# Editing an antibody Fv against Thiamine S protein

The target is Thiamine S protein from Desulfovibrionaceae, possibly one domain of it, and its residues carry no prefix: MSQSVAVTVRALATLARHAPPDGRLVLPAGATAGDAAALLGLDWAAIGTVLVDGRPADQNTRLGPGDTVSFVPPITGG

The starting Fv, with heavy (H:) and light (L:) chains each numbered sequentially, is: VH: QVQLVQSGAEVKKPGSSVKVSCKAFGGDLEYFVISWVRQAPGQGLEWMGRIIAINSMTNYAQKFQGRVTLIADKSTNTAYMELSSLRSEDTAVYYCAGGDRFYNPFTFDIWGQGTMVTVSS VL: DIQMTQSPSSLSASVGDRVTITCRASQGFSNYLAWYQQKPEKAPKSLIYAVDKLQSGVPSRFSGSGSGTDFTLTISSLQPEDFATYYCQQGSITTYTFGGGTKVEIK

Backbone model:
Amino acid sequence: MSQSVAVTVRALATLARHAPPDGRLVLPAGATAGDAAALLGLDWAAIGTVLVDGRPADQNTRLGPGDTVSFVPPITGG
Amino acid sequence: QVQLVQSGAEVKKPGSSVKVSCKAFGGDLEYFVISWVRQAPGQGLEWMGRIIAINSMTNYAQKFQGRVTLIADKSTNTAYMELSSLRSEDTAVYYCAGGDRFYNPFTFDIWGQGTMVTVSS
Amino acid sequence: DIQMTQSPSSLSASVGDRVTITCRASQGFSNYLAWYQQKPEKAPKSLIYAVDKLQSGVPSRFSGSGSGTDFTLTISSLQPEDFATYYCQQGSITTYTFGGGTKVEIK
Repeated sequence: MSQSVAVTVRALATLARHAPPDGRLVLPAGATAGDAAALLGLDWAAIGTVLVDGRPADQNTRLGPGDTVSFVPPITGG
Repeated sequence: QVQLVQSGAEVKKPGSSVKVSCKAFGGDLEYFVISWVRQAPGQGLEWMGRIIAINSMTNYAQKFQGRVTLIADKSTNTAYMELSSLRSEDTAVYYCAGGDRFYNPFTFDIWGQGTMVTVSS
Repeated sequence: DIQMTQSPSSLSASVGDRVTITCRASQGFSNYLAWYQQKPEKAPKSLIYAVDKLQSGVPSRFSGSGSGTDFTLTISSLQPEDFATYYCQQGSITTYTFGGGTKVEIK
């Protein structure tokens, strides 16, 4: 069992400055989408939508090797 | 090459507080997870807590919960550790240490030089 | 918090000896384990990260191994500069824990 996993992260629009330049993030095995958000410096309550491999996720969704995690800002004003 | 430089030694009385600074040079503090680690004379290393400077998110060791406060000031590129209600058992060298929050958040690659805090009556 | 038990607390060895230091976690974790070297009056130095990966510039005589709750640092042939105290450290997203340390002394 690997001690760490590498994931791809995307942070869209106003969140983009929080993401690593190459989109790569190293996490311990068993880490969640909430853990990834913490390392990016994102307040979970301020994120609109989180996707893991294109599927809706919450802060407790566990991440596996090679997963893509997308952080999407809230929709504002419609 | 990032360097962490800490404030000078302090002598404190029991019941008081101490605030140790840790200034980053050669890199932006917001890219790091900064931990504080202490070492009493002749003793081992003891992790106290960590802060992610970009959003000031903190986690503390259970032993220090309620007595330690970690601060990051992005405008001065400086992290701080404040320890309150000092006791003689708090006499130790205090280190700031850390790693890049994206690629090495779990290991302490970079260490400050340490700050001796002596608590005596 | 996870507790890390490191053994032995001290050992005496000669230059050229193979040295083995162990570290045991109080429970399994899916997190990083690292090893540090500390010489007197100096800040610790990172040797090994992610159980078995050498930090840049660390000699190949150092190696790490282990899984689950049991981890080992090995120095295959002790050199004069290796007399120091060694610490293991587990890390997670939120918390970190050091072992109690192992002092390696010249015999």

All structures and binding outcomes here are computed rather than measured.

## Mutant 1

Relative to the starting design, do H:Asn104 to His, H:Phe106 to Trp and L:Val51 to Ala give a tighter or a looser binder?

Prediction: Tighter, and this mutant becomes the current lead.

H:Trp106 lies against the target's Leu27 and Pro28, as the phenylalanine did, and its broader ring may cover this nonpolar patch better. Neither residue at H:104 makes a steady contact. The smaller L:Ala51 only grazes Gln3, and L:Ser30 loses its hydrogen bond to the Ala29 backbone, so the contacts alone do not explain the gain.

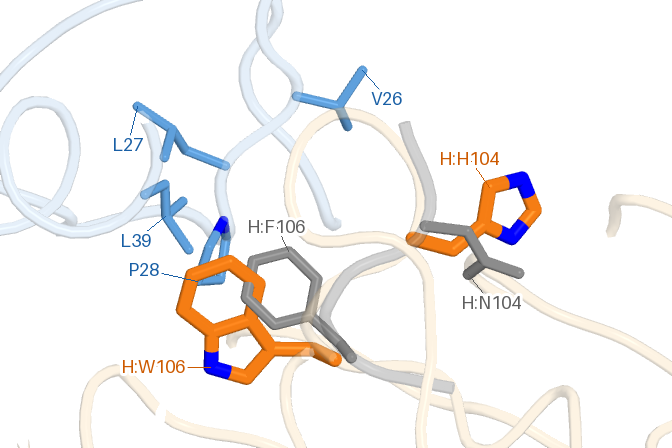
H:Phe106 to Trp and H:Asn104 to His near Val26, Leu27 and Pro28, with old side chains gray, new ones orange and target residues blue. Here and below, any dashes link polar atoms that lie close in one sampled model; the text counts only contacts that most of the models share.

## Mutant 2

By your best estimate, do H:Phe102 to Tyr, L:Tyr32 to Asp and L:Ser92 to Tyr strengthen, weaken or preserve binding?

Prediction: They weaken it greatly, and the current lead stays.

In the lead, H:Phe102 nestles among Pro20, Leu25 and Leu40 and pairs its backbone with that of Val26. L:Tyr32 only brushes Gln3, as L:Ser92 does Pro28. The mutant cannot be placed reliably on the target, so its contacts are unknown and no single edit can be blamed.

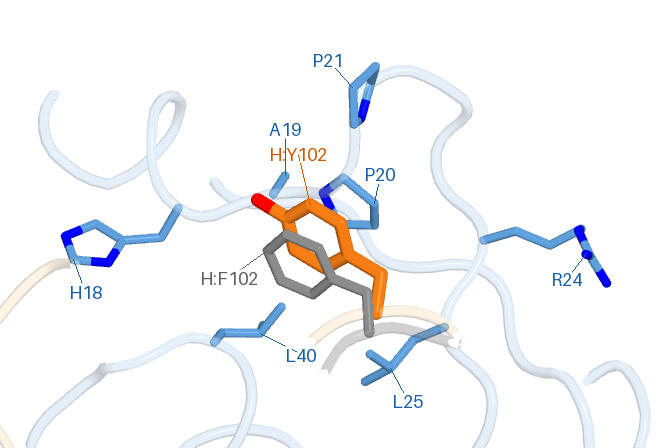
H:Phe102 to Tyr near Pro20, Leu25 and Leu40.

## Mutant 3

How do H:Tyr103 to Met, L:Asn31 to His and L:Ile93 to Thr look for binding?

Prediction: Poor; modelled binding deteriorates, and the edits are dropped.

H:Met103 rests on Arg24 and Val26 but lacks the tyrosine's hydrogen bond to Asp22. L:His31 meets Pro28 where the asparagine skimmed Gln3 and Ser4, and L:93 shifts from Gly30 to Asp35. Elsewhere, H:Met57 moves from Ala38 to Gly41, and H:Lys74 nears the similarly charged Arg17. The lost bond and this repulsion may outweigh the new contacts.

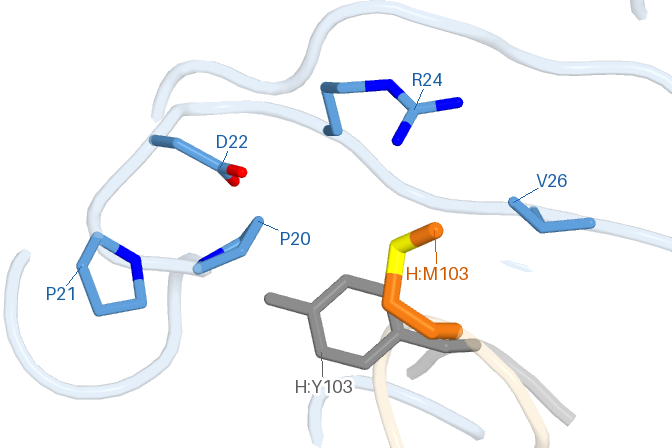
H:Tyr103 to Met beside Asp22, Arg24 and Val26.

## Mutant 4

With H:Phe102 to Pro and L:Ser30 to Glu, does the Fv bind less or more avidly than the current lead?

Prediction: Far less avidly, so neither edit is kept.

No dependable pose emerges. Proline removes the ring that sits among Pro20, Leu25 and Leu40, and it constrains a backbone that bonds to Val26. That seems a likelier cause than the change at L:Ser30, which hardly reaches Gln3, though the two are not tested separately.

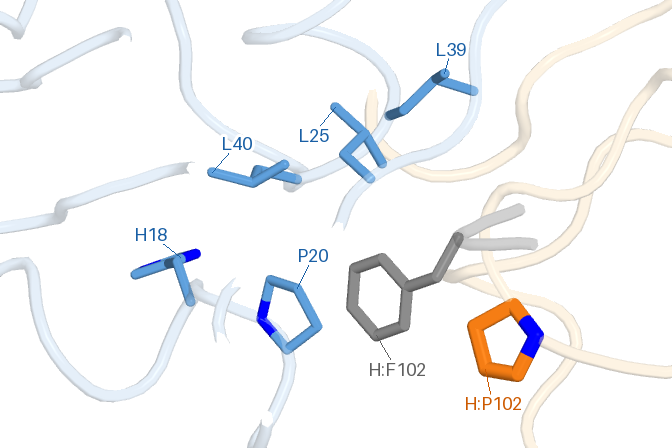
H:Phe102 to Pro, laid onto the earlier design's pose, near Pro20, Leu25 and Leu40.

## Mutant 5

In the model, do H:Ile54 to Leu, H:Asn55 to His and L:Asn31 to Thr tighten or loosen the complex?

Prediction: They loosen it, and the current lead is unchanged.

H:Ile54 sits against Gly41, whereas leucine merely grazes Leu40. H:His55 takes up Gly41 in place of the asparagine's faint touch on Ala38, and L:Thr31 gains a backbone hydrogen bond with Gln3. Isoleucine's branching may fit this spot better, but these exchanges give no clear explanation.

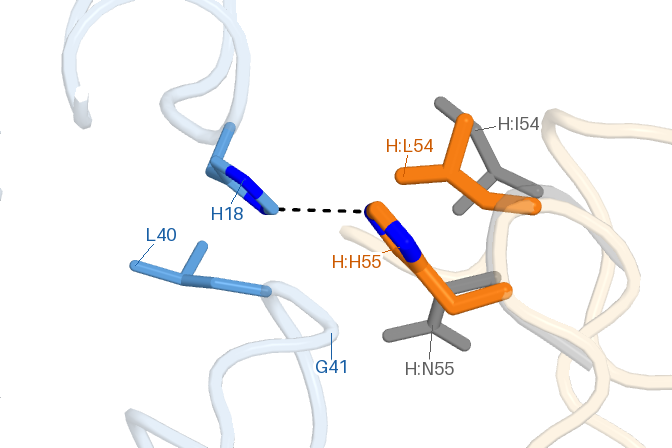
H:Asn55 to His and H:Ile54 to Leu near Leu40 and Gly41, with the old binder laid onto the new pose.

## Mutant 6

Does a mutant with H:Phe102 to Tyr, L:Phe29 to Ile and L:Tyr32 to Asp retain, exceed or fall short of the current lead's binding?

Prediction: It exceeds it, and all three edits carry forward.

H:Tyr102 keeps the phenylalanine's contacts and adds Pro21. L:Asp32 trades a marginal touch on Gln3 for contact with Pro28 and a hydrogen bond to the Ala29 backbone, a job suited to a short acceptor. L:29 stays off the target. H:His104, though unedited, now leans on Val26 and bonds to it backbone to backbone.

Mutant 2 shares two of these edits, so its loss probably reflects having L:Tyr92, lacking L:Ile29, or both.

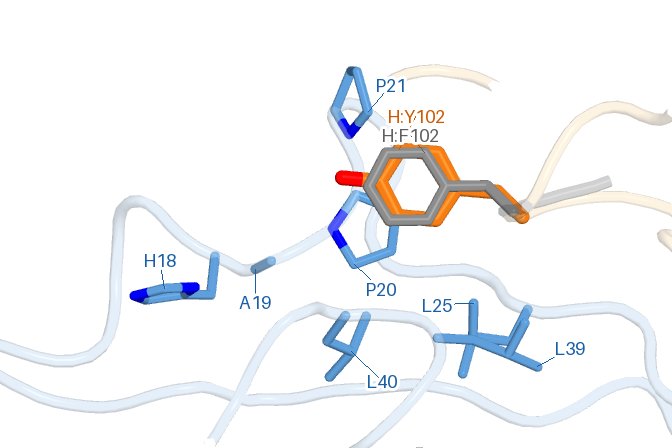
H:Phe102 to Tyr among Pro20, Pro21, Leu25 and Leu40.

## Mutant 7

Relative to the current lead, do H:Thr58 to Pro, H:His104 to Asn and L:Ala51 to Val make a tighter or a looser binder?

Prediction: Much looser, and the edits are discarded.

Two edits restore starting residues, and the resulting pose is uncertain. Of the three positions, only H:104 steadily touches the target in the lead, at Val26. Losing that pairing could matter, as could a proline distorting heavy-chain loop CDR-H2.

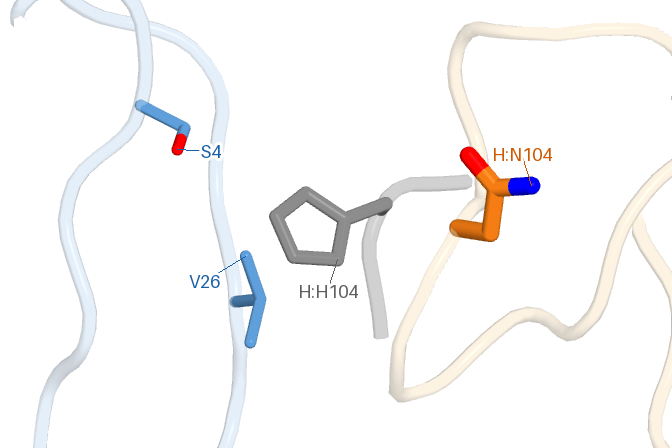
H:His104 to Asn near Ser4 and Val26.

## Mutant 8

Would you estimate that H:Tyr103 to Arg, L:Ser30 to Leu and L:Ile93 to Leu strengthen, weaken or preserve binding?

Prediction: They weaken it sharply, so the current lead stands.

H:Tyr103 bonds to Asp22 and lies along Arg24. Arginine might suit the first but be repelled by the second. L:Leu93 also reshapes a side chain fitted to Pro28 and Asp35, while L:Ser30 is peripheral. Without a trustworthy pose, these explanations remain guesses.

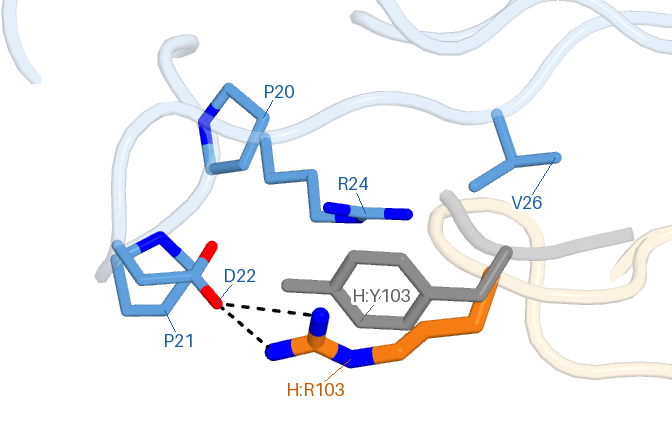
H:Tyr103 to Arg beside Asp22 and Arg24.

## Mutant 9

What is the binding outlook for H:Ile54 to Gly, L:Ser30 to Tyr and L:Asn31 to Lys?

Prediction: Very poor; computed binding falls steeply, and nothing is kept.

Glycine gives up the H:54 contact with Gly41, although H:Asn55 steps in. L:Tyr30 settles on Ser2 and Ala29, which serine only skimmed, but L:Lys31 slips back from Gln3, and H:Tyr103 swaps Arg24 for Val26. As in mutant 5, a neighbor reaching Gly41 may be no substitute for H:Ile54.

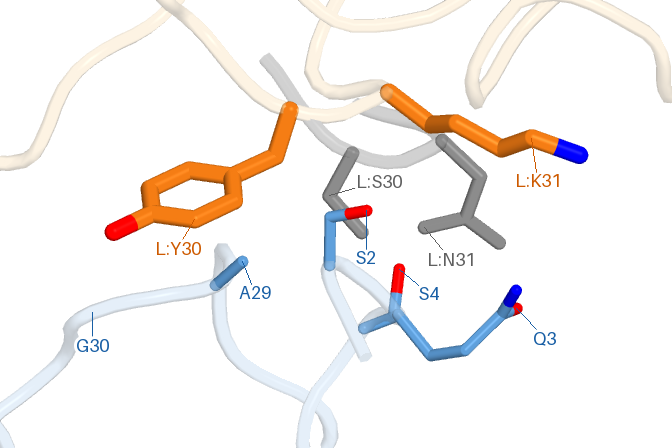
L:Ser30 to Tyr and L:Asn31 to Lys near Ser2, Gln3 and Ala29.

## Mutant 10

Can you tell whether H:Val33 to Phe and H:Arg101 to Leu make the current lead bind less or more avidly?

Prediction: Far less avidly, and both edits are dropped.

H:Arg101 hydrogen-bonds to the backbone of Leu39 and Leu40, at a helix end where exposed carbonyls typically welcome a positive donor. Leucine's side chain cannot do this. Phenylalanine might also crowd Leu39, which H:Val33 just reaches. The mutant has no reliable pose to separate these possibilities.

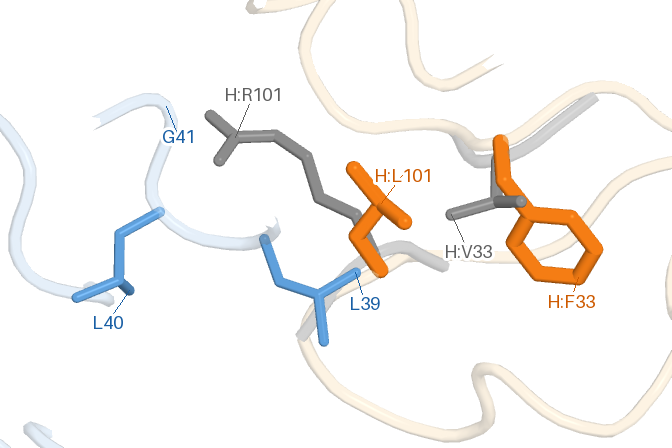
H:Arg101 to Leu and H:Val33 to Phe, laid onto the earlier design's pose, by Leu39, Leu40 and Gly41.

## Mutant 11

Do H:Tyr103 to Ile, L:Gly91 to Asn and L:Ile93 to Thr tighten or loosen the modelled complex?

Prediction: They loosen it greatly, leaving the current lead in place.

The new contacts cannot be assigned with confidence. Isoleucine lacks the ring and hydroxyl that H:Tyr103 offers Asp22 and Arg24. Near Pro28, L:Asn91 adds bulk and L:Thr93 removes nonpolar surface. Any of these could contribute.

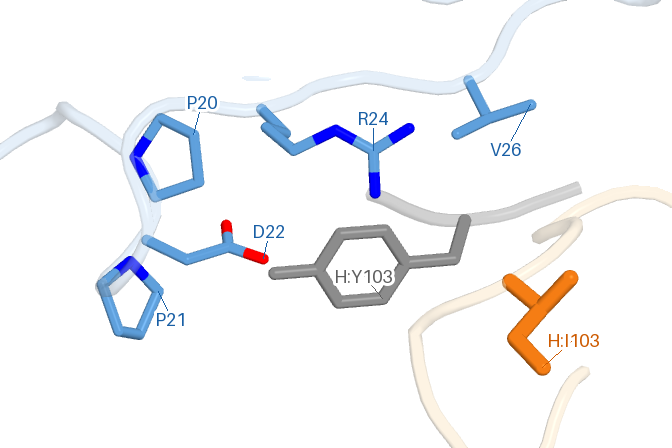
H:Tyr103 to Ile, laid onto the earlier design's pose, near Asp22 and Arg24.

## Mutant 12

With H:His104 to Pro, L:Ile93 to Ser and L:Tyr96 to Ser, does binding match, exceed or fall short of the current lead's?

Prediction: It falls far short, and the edits are set aside.

The model finds no convincing placement. Proline has no amide hydrogen and may disrupt the backbone pairing of H:104 with Val26, while L:Ser93 offers Pro28 and Asp35 less surface. L:Tyr96 makes no steady target contact but might support nearby loops.

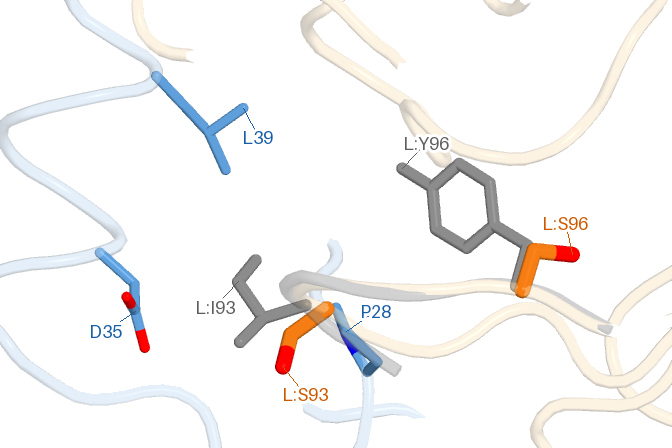
L:Ile93 to Ser and L:Tyr96 to Ser, laid onto the earlier design's pose, with Pro28, Asp35 and Leu39.

## Mutant 13

Is a mutant carrying H:Met57 to Ile and H:Asp109 to Ser a tighter or a looser binder than the current lead?

Prediction: Tighter, and it becomes the current lead.

H:Ile57 rests on Ala38 just as methionine did, H:109 has no steady contact either way, and H:Arg101 loses its bond to Leu40. The contacts therefore do not account for the gain. A stiffer side chain at H:57 or a subtle change at the base of CDR-H3 might.

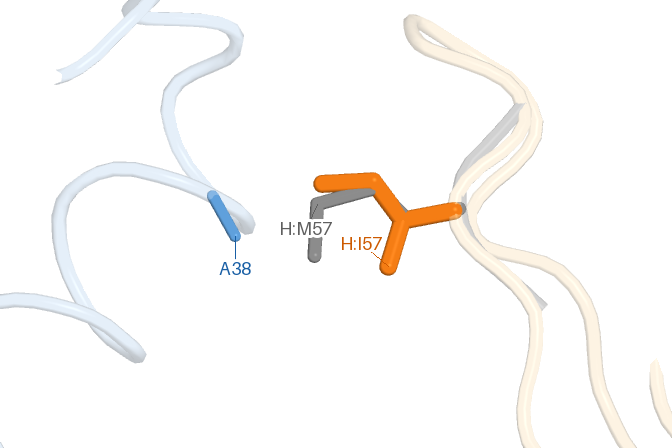
H:Met57 to Ile beside Ala38.

## Mutant 14

What is your estimate: do H:Tyr102 to Trp, L:Ala50 to Thr and L:Ile93 to Lys strengthen, weaken or preserve binding?

Prediction: They weaken it severely, and none is adopted.

H:Trp102 keeps most of the tyrosine's contacts but loses Leu40, and H:His104 lets go of Val26, suggesting that the larger ring displaces the loop. H:Arg101 does regain its Leu40 bond. L:Thr50 remains marginal, while L:Lys93 leaves Pro28 and Asp35, forming no steady salt bridge despite the nearby acid.

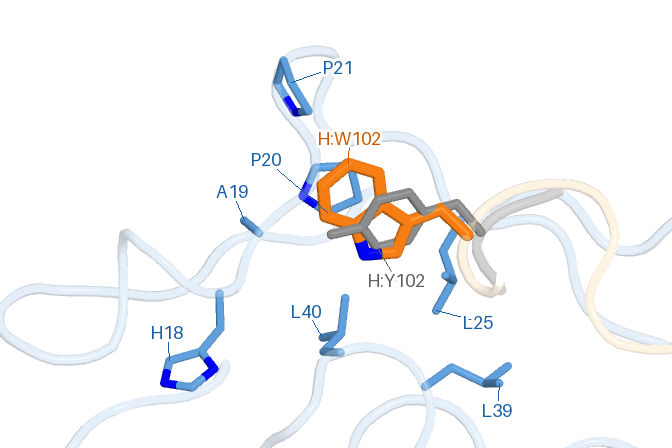
H:Tyr102 to Trp near Pro20, Pro21, Leu25 and Leu40.

## Mutant 15

How does binding look with H:Ala53 to Pro and L:Ser92 to Tyr?

Prediction: Very poor; expected binding drops a long way, and the current lead stays.

L:Tyr92 reaches Ala29 where serine grazed Pro28, and H:53 remains off the target. Other residues lose packing: L:Ile93 with Pro28, H:Ile52 with Leu39 and H:Tyr103 with Asp22. Each edit may dislodge its neighbor. L:Tyr92 also appears in mutant 2, which adds suspicion without isolating it.

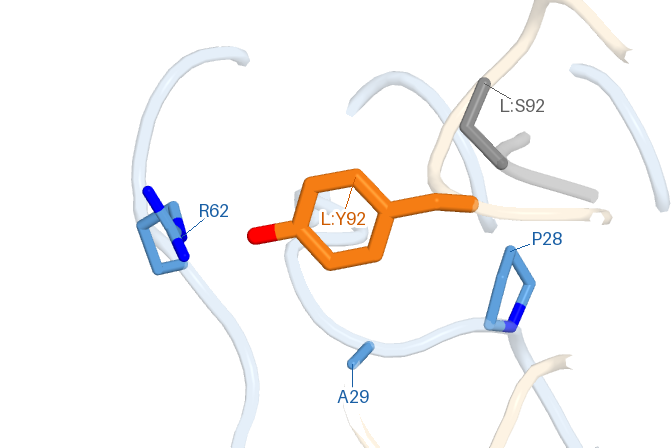
L:Ser92 to Tyr near Pro28, Ala29 and Arg62.

## Mutant 16

Would you expect H:Arg101 to Tyr, H:Tyr103 to Phe and L:Ser30 to Ala to make the current lead bind less or more avidly?

Prediction: Much less avidly, so the edits are abandoned.

Both heavy-chain edits remove hydrogen-bonding groups: the guanidinium near the Leu39 backbone and the hydroxyl near Asp22. These plausibly matter more than the glancing contacts of L:Ser30, but the pose is too uncertain to confirm it.

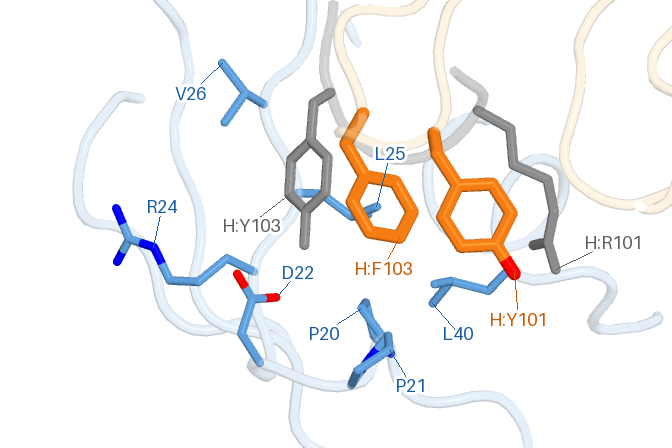
H:Arg101 to Tyr and H:Tyr103 to Phe, laid onto the earlier design's pose, near Asp22, Arg24 and Leu40.

## Mutant 17

Is the computed complex tightened or loosened by H:Ile52 to Leu, H:His104 to Asn and L:Ile93 to Val?

Prediction: It is greatly loosened, and the current lead remains.

H:Leu52 keeps Ala38 and Leu39, and L:Val93 keeps Pro28 and Asp35 while adding Ala31. Hydrogen bonds even appear from H:Arg101 to Leu40 and from H:Tyr102 to His18. The visible loss is at H:Asn104, which neither touches Val26 nor pairs with its backbone. Together with mutant 7, this suggests that histidine helps hold the loop against the target's strand.

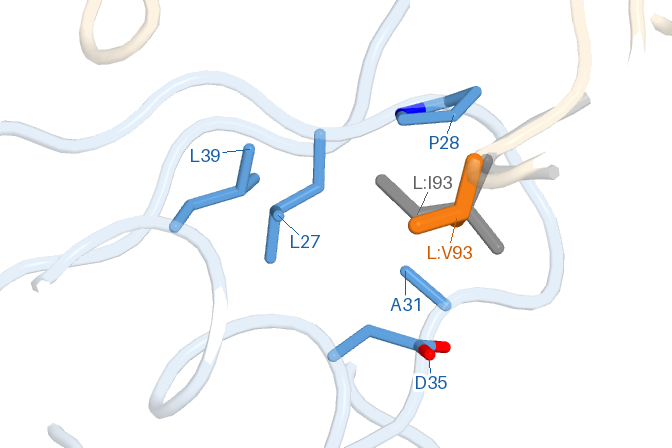
L:Ile93 to Val among Pro28, Ala31 and Asp35.

## Mutant 18

Does a mutant with H:Arg101 to Lys, L:Asp32 to Gln and L:Ser92 to Lys retain, exceed or fall short of the current lead's binding?

Prediction: It falls far short, and no edit carries forward.

No pose is dependable. Lysine keeps the charge of H:Arg101 but not the flat, multi-donor group it presents to Leu39. Glutamine may be too long to repeat the L:Asp32 bond to Ala29, and L:Lys92 adds bulk beside Pro28.

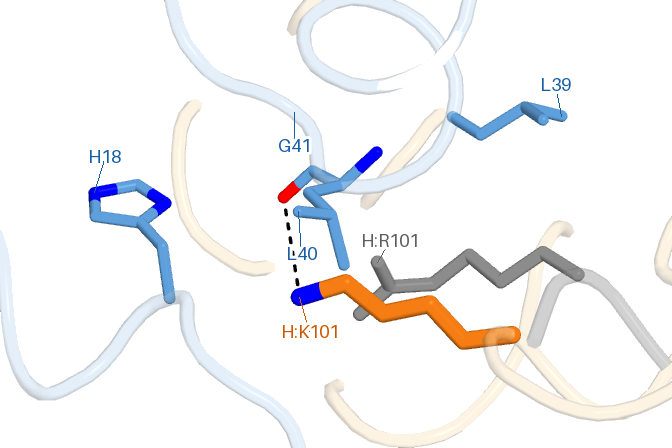
H:Arg101 to Lys near Leu39, Leu40 and Gly41.

## What this target wants

The best design is mutant 13, which accumulates the edits of mutants 1, 6 and 13. It is predicted to bind far better than the start, with a confidently modelled interface.

Its sequence is: VH: QVQLVQSGAEVKKPGSSVKVSCKAFGGDLEYFVISWVRQAPGQGLEWMGRIIAINSITNYAQKFQGRVTLIADKSTNTAYMELSSLRSEDTAVYYCAGGDRYYHPWTFSIWGQGTMVTVSS VL: DIQMTQSPSSLSASVGDRVTITCRASQGISNDLAWYQQKPEKAPKSLIYAADKLQSGVPSRFSGSGSGTDFTLTISSLQPEDFATYYCQQGSITTYTFGGGTKVEIK

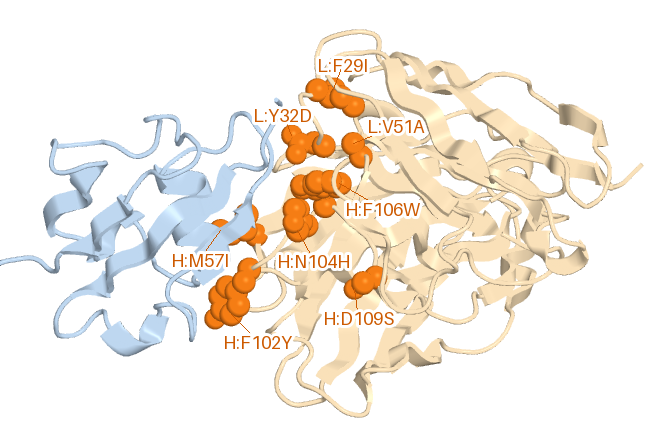
The final complex, with the target pale blue, the binder pale orange and side chains that differ from the start as orange spheres.

The predictions favor a CDR-H3 that pairs with the target's strand at Val26 through the backbones of H:102 and H:104. They prefer a single aromatic ring at H:102, tyrosine in the best design, among Pro20, Pro21, Leu25 and Leu40, and histidine at H:104. H:Arg101 supplies a donor for the Leu39 backbone, and H:Tyr103 bonds to Asp22 while lying on Arg24. H:Pro105 and H:Trp106 cover the nonpolar Leu39 and Pro28.

Around this core, the predictions favor branched nonpolar side chains: isoleucines at H:52, H:54 and H:57 against Ala38, Leu39 and Gly41, and at L:93 against Pro28 and Asp35. Short polar residues suit the rim, where H:Asn55 and L:Asp32 bond to the target's backbone and L:Asn31 meets Ser2 and Gln3.

They disfavor mutants that put new prolines in the heavy-chain loops, add bulk at L:92, or replace H:Ile54, H:Arg101, H:Tyr103, H:His104 or L:Ile93. Because every mutant combines edits, these preferences are inferences, but added peripheral contacts repeatedly fail to offset a disturbed core in the predictions.